Side-chain substitutions in a minibinder for a bacterial Rieske protein

The target, a bacterial Rieske (2Fe-2S) protein: MQMLQTSSSPMRVKLCTLDQAPQPGKGAAVRSEDGRHWALFNVDGTFHLCEDRCPHMDCPIHDGIVHRGVVTCMWHQWQFDLATGECLLSEHIRLTKHPTSIDNGIIYANLP

The starting design, a 79-residue minibinder: RTFLEYILEEYGEVKENGSPRLRRLFRRYMRRFNRQMRLAREIKEDPNPSEEKWEKLERSLRRLNRAEDRFFREVEREQ

Co-folded model of the target and the binder:
């Protein structure tokens, strides 16, 4: 007999270990085990993940300066709220964010 | 290419050949952009920037955004 199970769970993809993660107040480029490139930010121990691409000019966002949960892009100086992904200058532009989880000292991206 | 390189490629002729108003707005925009970049680099290179430095960066960014808006509105108006 086969148990009916719906397997629509989000996919978890390994990003990095906690030892490799950015320190509080910093961001880093992270390559997940499936080869994709991300920007991972640490805001007071909370990790925020987005695509490593500023929506304005398609430049990296991982090296942006972070203050009070806001990242400032070093290329064009636009600012984004890391919790929501929203641009502080335009309600129509946002970072593409995904949730994270931590399991056994490993940080995962939770992808749809 | 950098954002500055993009702006100079697309609008660099304004500096020499734009209307007097458009030239003035472009110069102000470029001055504020250059100041913003200096402040941002100073913060990036500082391991523990003071709140005063952060406040200066925020004020500079607001002025840059206004200068940018005024310049691009004038570009659009003159087209």
């Amino acid at each position: 007999m086969q148990m009916l199970q719906t397997s629509s769970s989000p996919m978890r993809v390994k990003l990095c270990t906690l030892d490799q993660a950015p320190q509080p107040g910093k961001g880093a480029a992270v390559r997940s085990e499936d080869g994709r490139h991300w920007a991972l930010f640490n805001v007071d121990g909370t990790f925020h993940l987005c695509e490593d691409r500023c929506p304005h000019m398609d430049c990296p966002i991982h090296d942006g300066i972070v203050h009070r949960g806001v990242v400032t892009c070093m290329w064009h100086q636009w600012q984004f709220d890391l919790a929501t992904g929203e641009c502080l200058l335009s309600e129509h532009i946002r970072l593409t964010k995904h949730p994270t989880s931590i399991d056994n000292g490993i940080i995962y991206a939770n992808l749809p | 290419r950098t954002f500055l390189e993009y702006i100079l490629e697309e609008y660099g002729e304004v500096k020499e050949n734009g209307s007097p108003r458009l030239r003035r707005l472009f110069r102000r925009y470029m001055r504020r952009f250059n100041r913003q970049m200096r402040l941002a680099r100073e913060i990036k290179e500082d391991p523990n920037p003071s709140e005063e430095k952060w406040e200066k960066l925020e004020r500079s960014l607001r002025r840059l955004n206004r200068a940018e808006d005024r310049f691009f509105r004038e570009v659009e108006r003159e087209q």

The site on the target combined strand residues (I65, V66, H67, T72, Q77, W78, Q79) with loop residues (M57, D63, R68, M74, W75, H76, L89). It offered aliphatic and aromatic surfaces for packing, interspersed with polar groups. All structures and binding effects described here came from computation, and none was measured.

The binder began with three helices against this site. From helix 1, F3 and Y6 lay against the target's M57, with F3 also reaching H56 and H76. From helix 2, Q36 and M37 met the target's Q77, while A40, I43 and K44 covered the target's M74, I65 and D63. From helix 3, E51 paired with the target's R68, W54 rested on its I65 and H67, and L61 and N65 touched its Q79 and L89, respectively. Each candidate was made from the running best and compared with it. Substitutions always refer to the binder.

1. The substitutions F3→T and E51→D together made the candidate less likely to bind, by the model. In helix 1, F3 had spread across the target's H56, M57 and H76. The smaller threonine kept H76 and hydrogen-bonded to the target's W75 backbone, but gave up the rest. In helix 3, the shorter aspartate lost the salt bridge to the target's R68, and the binder's T2 also came away from the target's W75. Either substitution could have caused the decline, and the starting design remained the running best.

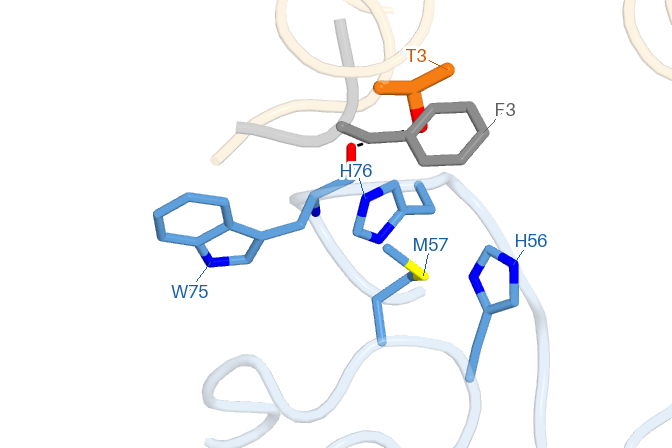
F3→T beside the target's H56, M57, W75 and H76, with the old side chain in gray, the new one in orange and target residues in blue. Throughout, dashed lines are the polar contacts of just the one model drawn; the discussion ignores those that don't recur across predictions.

2. V75→L, in helix 3, was expected to enhance affinity. Neither valine nor leucine made a lasting contact with the target. Elsewhere, the binder's F33 settled against the target's H76, while the binder's T2 and K44 lost their packing on the target's W75 and I65, respectively. Leucine favors helices more than valine does and may have steadied the fold, although the contacts did not establish a cause. This candidate became the running best.

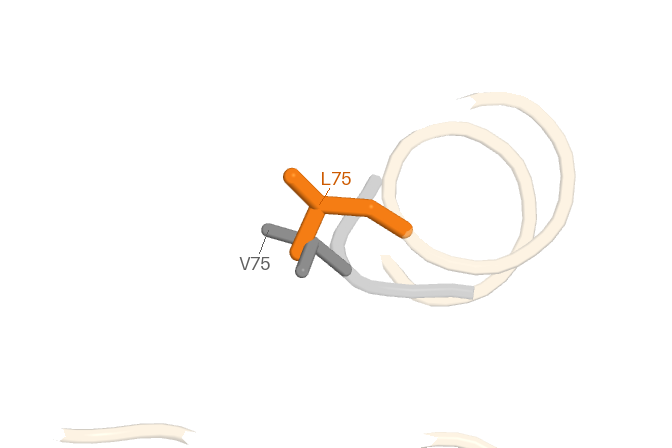
V75→L, with no target residue near enough to be drawn.

3. With F3→K and R41→L, the binder was much less likely to bind, by the model. F3 had been nestled against the target's M57, W75 and H76, whereas R41 in helix 2 had only grazed the target's M74. The candidate could not be placed reliably, so its contacts were unknown. Putting a charge on a largely hydrophobic patch was a plausible cause, but the two substitutions were not separated. Both were dropped.

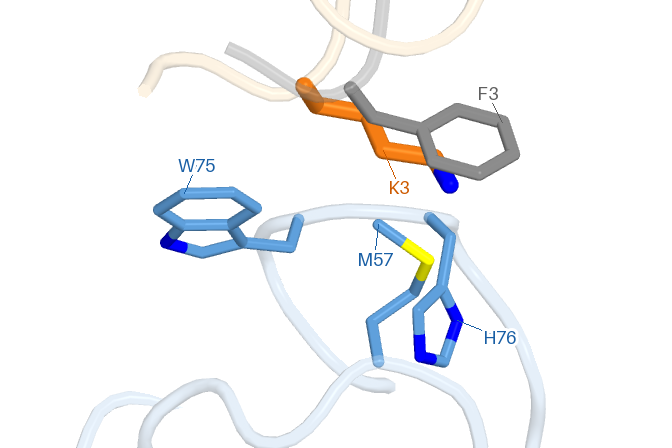
F3→K, with the variant laid onto the earlier design's pose, near the target's M57, W75 and H76.

4. Combining A40→E with E51→A was expected to reduce affinity sharply, and no dependable binding arrangement emerged. The small A40 of helix 2 had sat against the target's M74, where a glutamate would bring both bulk and charge. Alanine at binder position 51 could not maintain the salt bridge to the target's R68. Crowding, the missing ion pair or both may have mattered, and neither substitution was kept.

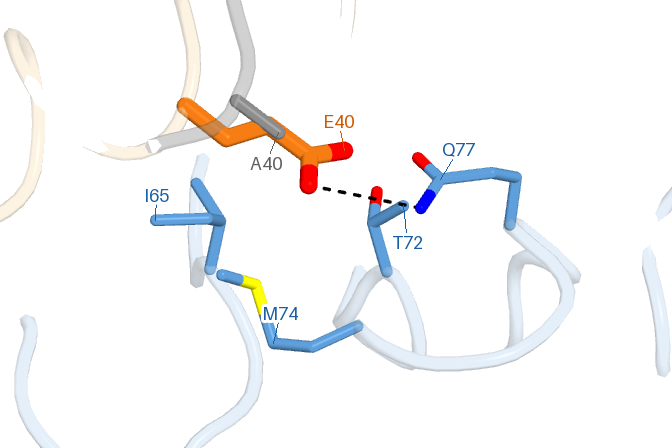
A40→E among the target's I65, T72, M74 and Q77.

5. K44→Q and N65→H gave a candidate that was more likely to bind, by the model. In helix 2, glutamine gave up lysine's salt bridge to the target's D63, but preserved the hydrogen bond to that residue's backbone and packed against the target's I65 and M74. In helix 3, asparagine had simply rested on the target's L89. Histidine kept that contact, extended to the target's Q79 and hydrogen-bonded to its Q77 backbone. The binder's M37 also reached the target's M74, and the binder's E68 formed a hydrogen bond to the target's W78. Both new side chains combined packing with hydrogen bonding, so neither could take sole credit. The pair was carried into the running best.

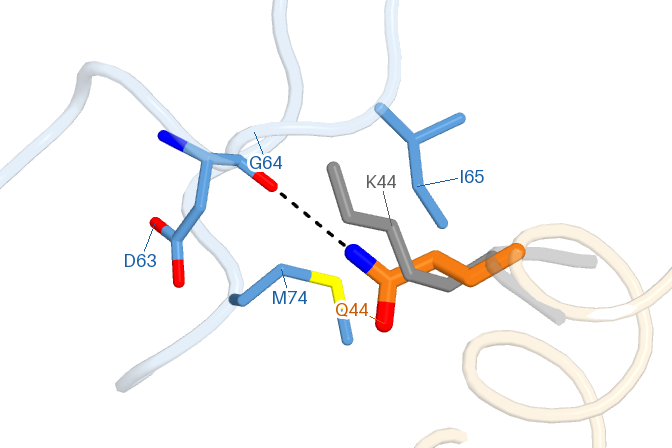
K44→Q next to the target's D63, G64, I65 and M74.

6. E68→Q, in helix 3, was expected to reduce affinity greatly. Glutamate had both packed against the target's W78 and hydrogen-bonded to it, while glutamine hardly reached it. The binder's H65 also lost its packing on the target's Q79. Because the two side chains are nearly the same size, the result suggested a role for the carboxylate, which is a stronger hydrogen-bond acceptor than an amide. Glutamate stayed.

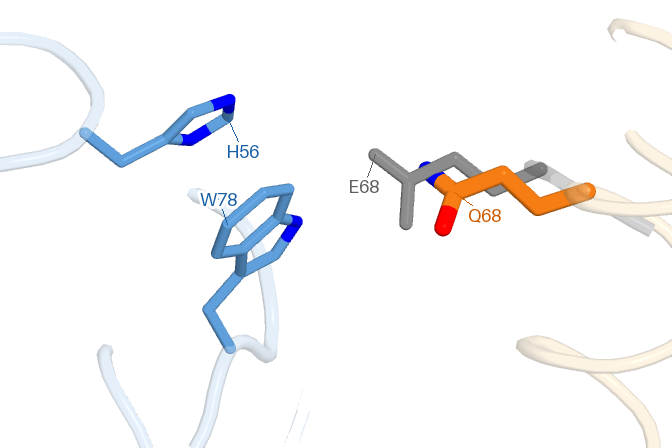
E68→Q near the target's H56 and W78.

7. After F33→Y in helix 2, the binder was less likely to bind, by the model. Phenylalanine had packed on the target's H76. Tyrosine traded that contact for a hydrogen bond to the target's W75 backbone, and the binder's H65 again drew away from the target's Q79. A hydroxyl must shed water to enter an interface, and its new bond apparently did not repay that cost and the lost packing. The running best was unchanged.

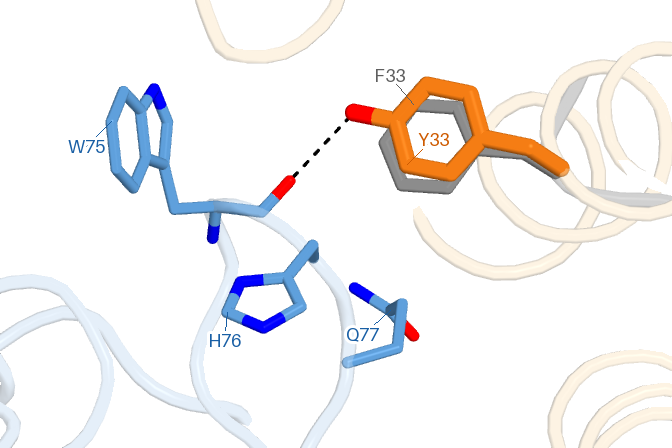
F33→Y alongside the target's W75, H76 and Q77.

8. The pair F3→L and E68→V was expected to reduce affinity severely, and left the binder without a trustworthy position on the target. Leucine offered a smaller, nonaromatic surface where F3 had met the target's M57, W75 and H76. Valine could not reproduce the hydrogen bond from E68 to the target's W78. Since changing E68 alone had already been very costly, this candidate said little about leucine itself. It was set aside.

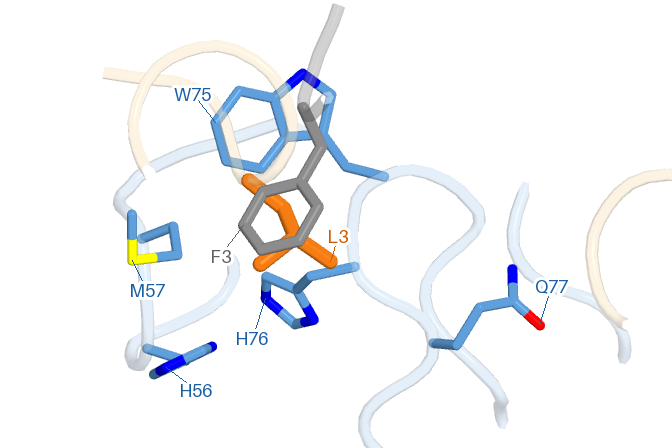
F3→L, with the variant laid onto the earlier design's pose, near the target's H56, M57, W75, H76 and Q77.

9. I43→D made the candidate far less likely to bind, by the model. This helix 2 isoleucine had packed against the target's I65, one aliphatic side chain on another. With aspartate, the complex was too uncertain for contacts to be read. The substitution probably removed useful hydrophobic surface and placed a charge where nothing could compensate for it. Isoleucine was retained.

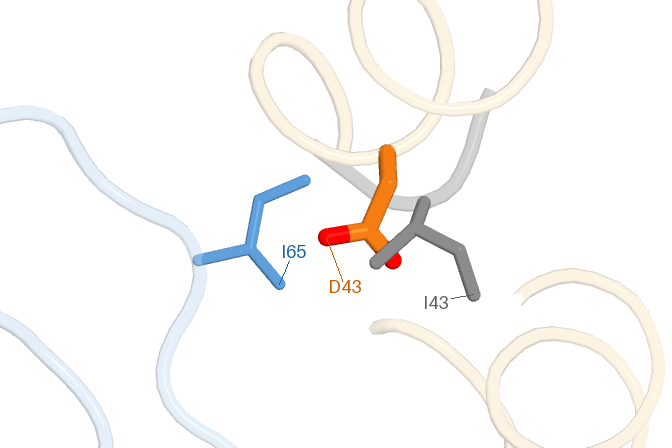
I43→D opposite the target's I65.

10. L61→Y, in helix 3, was expected to reduce affinity by a wide margin. Leucine had lain against the target's Q77 and Q79, whereas tyrosine lay against its Q79 and L89. The losses spread to all three helices, as the binder's F3, M37 and L64 parted from the target's W75, M74 and Q77, respectively. This pattern suggested that the larger ring disturbed the seating of the whole binder. The substitution was discarded.

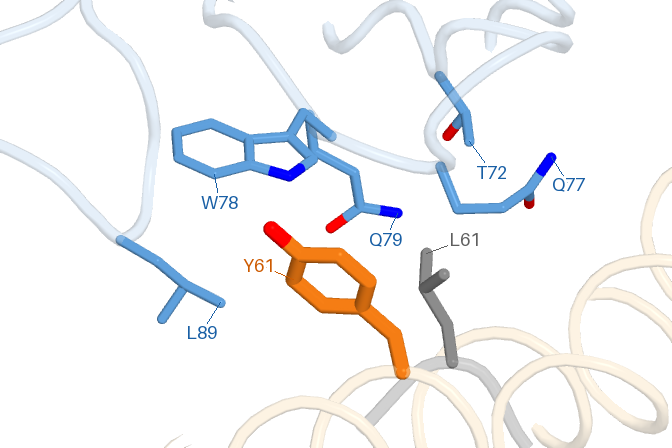
L61→Y amid the target's T72, Q77, W78, Q79 and L89.

11. With W54→S in helix 3, the model found the binder much less likely to bind and could not settle on a placement. The broad indole of tryptophan had covered the target's I65 and H67. Serine is small and polar, and presumably left this strand surface uncovered. Tryptophan remained in the running best.

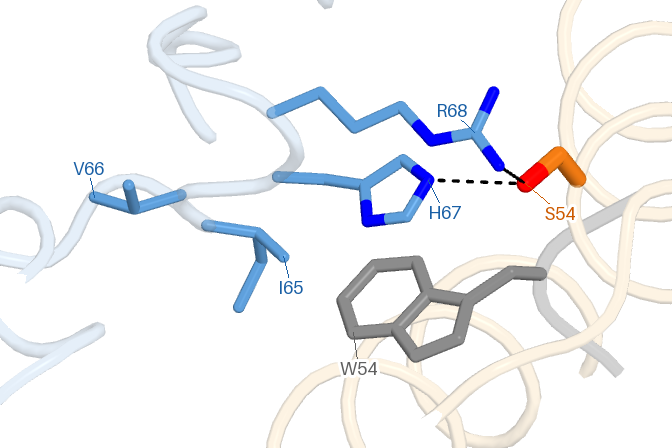
W54→S facing the target's I65, V66, H67 and R68.

12. T2→I, in the loop before helix 1, was expected to reduce affinity. Threonine and isoleucine each only brushed the target's W75, so the added hydrophobic surface found no firm partner. The contacts did not account for the decline, and threonine was kept.

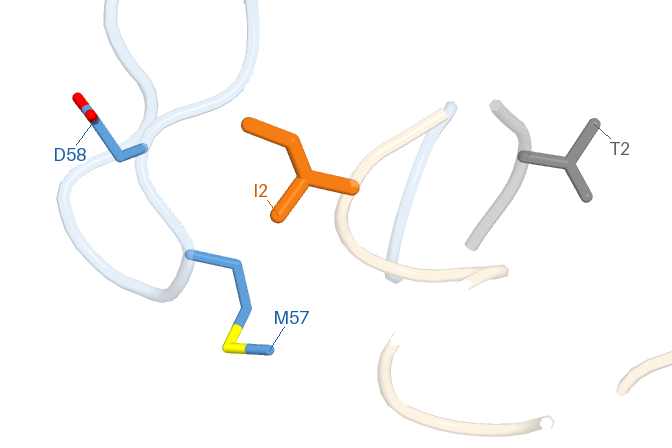
T2→I, with the old binder laid onto the new pose, near the target's M57 and D58.

13. H65→L left the candidate less likely to bind, by the model. Histidine had hydrogen-bonded to the target's Q77 backbone and packed on its Q79 and L89, while leucine made only glancing contact with L89. The binder's L64 lost its contact with the target's Q77, and the binder's E68 lost its hydrogen bond to the target's W78. A new contact between the binder's W54 and the target's V66 was evidently not enough. A polar ring seemed to hold this part of helix 3 better than a purely hydrophobic side chain, and histidine stayed.

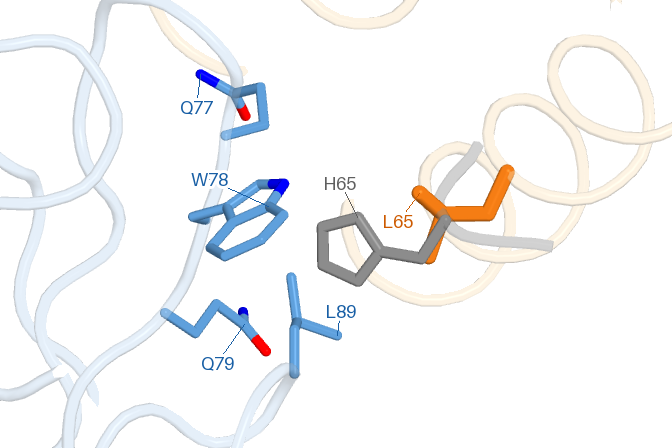
H65→L beside the target's Q77, W78, Q79 and L89.

14. Shortening the side chain with E68→D was expected to reduce affinity steeply. Aspartate kept the charge but scarcely touched the target's W78, losing both the hydrogen bond and the packing. Glutamine had offered the length without the charge, and aspartate the charge without the length, which suggested that the position needed both. The running best kept glutamate.

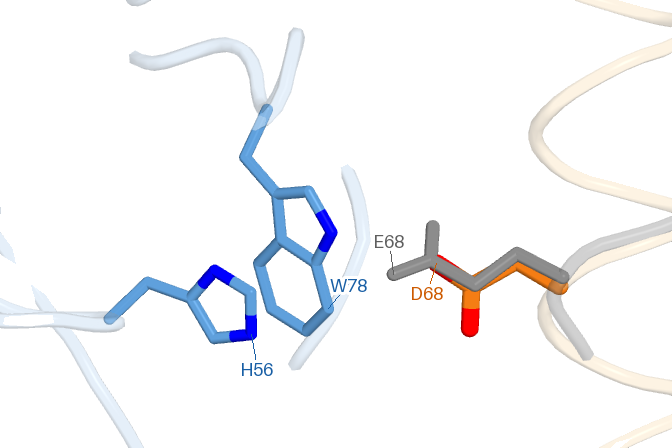
E68→D near the target's H56 and W78.

15. The charge reversal R41→E, in helix 2, made the binder more likely to bind, by the model. Neither residue held a steady contact with the target. The binder's L61 shifted from the target's Q79 to its T72, and the binder's M37 left the target's M74. These changes gave no clear explanation, though a better charge balance on the arginine-rich binder was one possibility. This candidate became the running best.

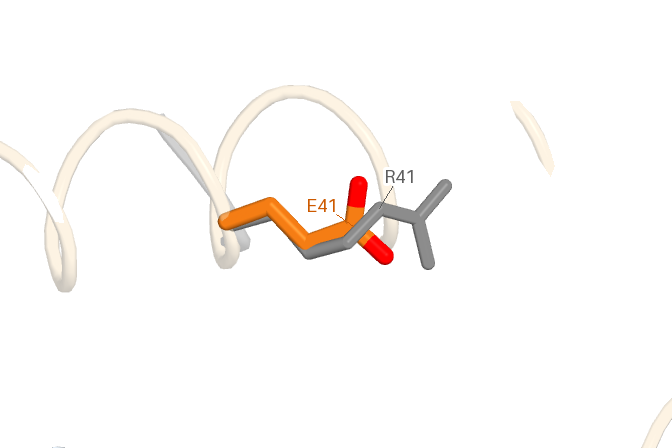
R41→E, with no target residue within drawing range.

16. E68→Q, now made alongside E41, was again expected to reduce affinity greatly. Glutamine barely reached the target's W78, where glutamate had packed and hydrogen-bonded. The binder's L61 moved back from the target's T72 to its Q79, and the binder's H65 lost contact with Q79. The preference for glutamate thus held in a second background, and the substitution was not adopted.

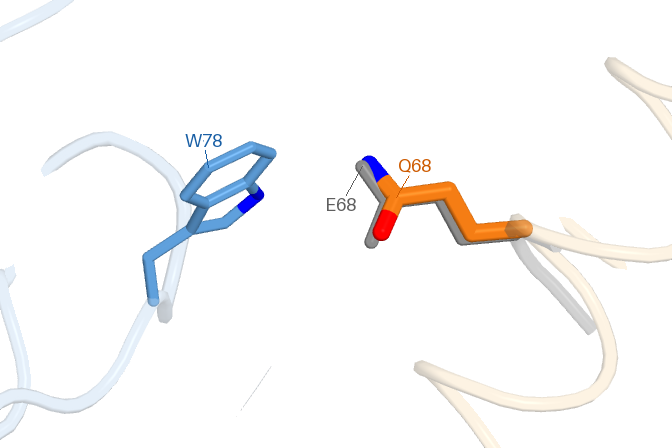
E68→Q next to the target's W78.

17. F3→M produced a candidate far less likely to bind, by the model. Methionine kept phenylalanine's contacts with the target's W75 and H76 and even added M57. Meanwhile, the binder's L61 gained the target's Q79 as the binder's H65 lost it. The contacts alone did not explain so large a drop, but a rigid, flat ring may fit against these aromatic neighbors better than a flexible chain. This lone substitution supported phenylalanine more directly than the earlier pairs had, and F3 was retained.

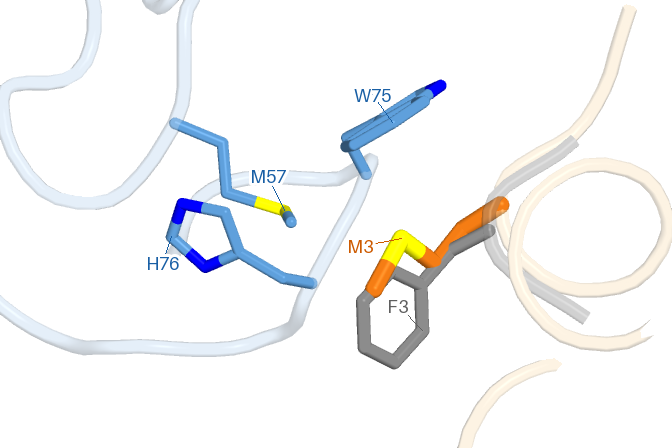
F3→M against the target's M57, W75 and H76.

The best design overall was candidate 15, carrying R41→E, K44→Q, N65→H and V75→L: RTFLEYILEEYGEVKENGSPRLRRLFRRYMRRFNRQMRLAEEIQEDPNPSEEKWEKLERSLRRLHRAEDRFFRELEREQ

It was much more likely to bind than the starting design, by the model, and its interface was predicted with confidence.

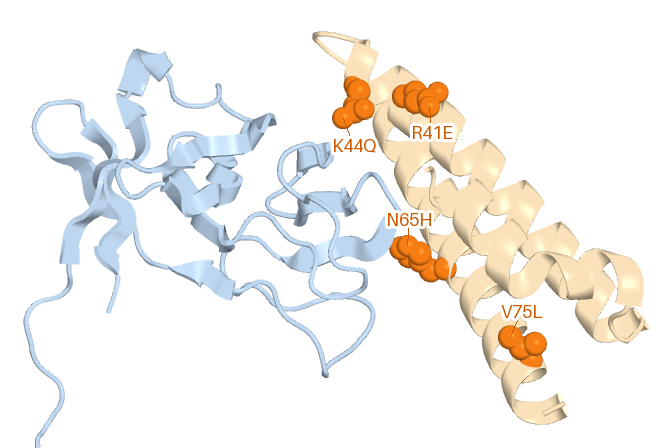
The whole final complex, with the target in pale blue, the binder in pale orange and side chains that differ from the start as orange spheres.

The predictions favored a binder that covered the target's hydrophobic patches closely. The target's W75 and H76 were best met by phenylalanines at binder positions 3 and 33, with the binder's Y6 covering the target's M57. The target's I65 and H67 called for an aliphatic residue at binder position 43 and a large aromatic one at 54. Leucine suited binder position 61, near the target's T72, and the small A40 lay against the target's M74, although that alanine was never changed alone.

Among polar contacts, the predictions most clearly favored glutamate at binder position 68, reaching the target's W78. They also favored histidine at binder position 65, bonded to the target's Q77 backbone, and, as part of the same pair, glutamine at 44, bonded to the target's D63 backbone. The binder's Q36, M37 and L64 surrounded the target's Q77 but went untested. Away from the interface, the binder's E41 and L75 helped for uncertain reasons. The predictions argued against putting charged or small polar residues on the hydrophobic patches, adding bulk at binder position 61, trading ring packing for a hydroxyl's hydrogen bond at 33, and replacing F3 or E68 even with chemically similar residues.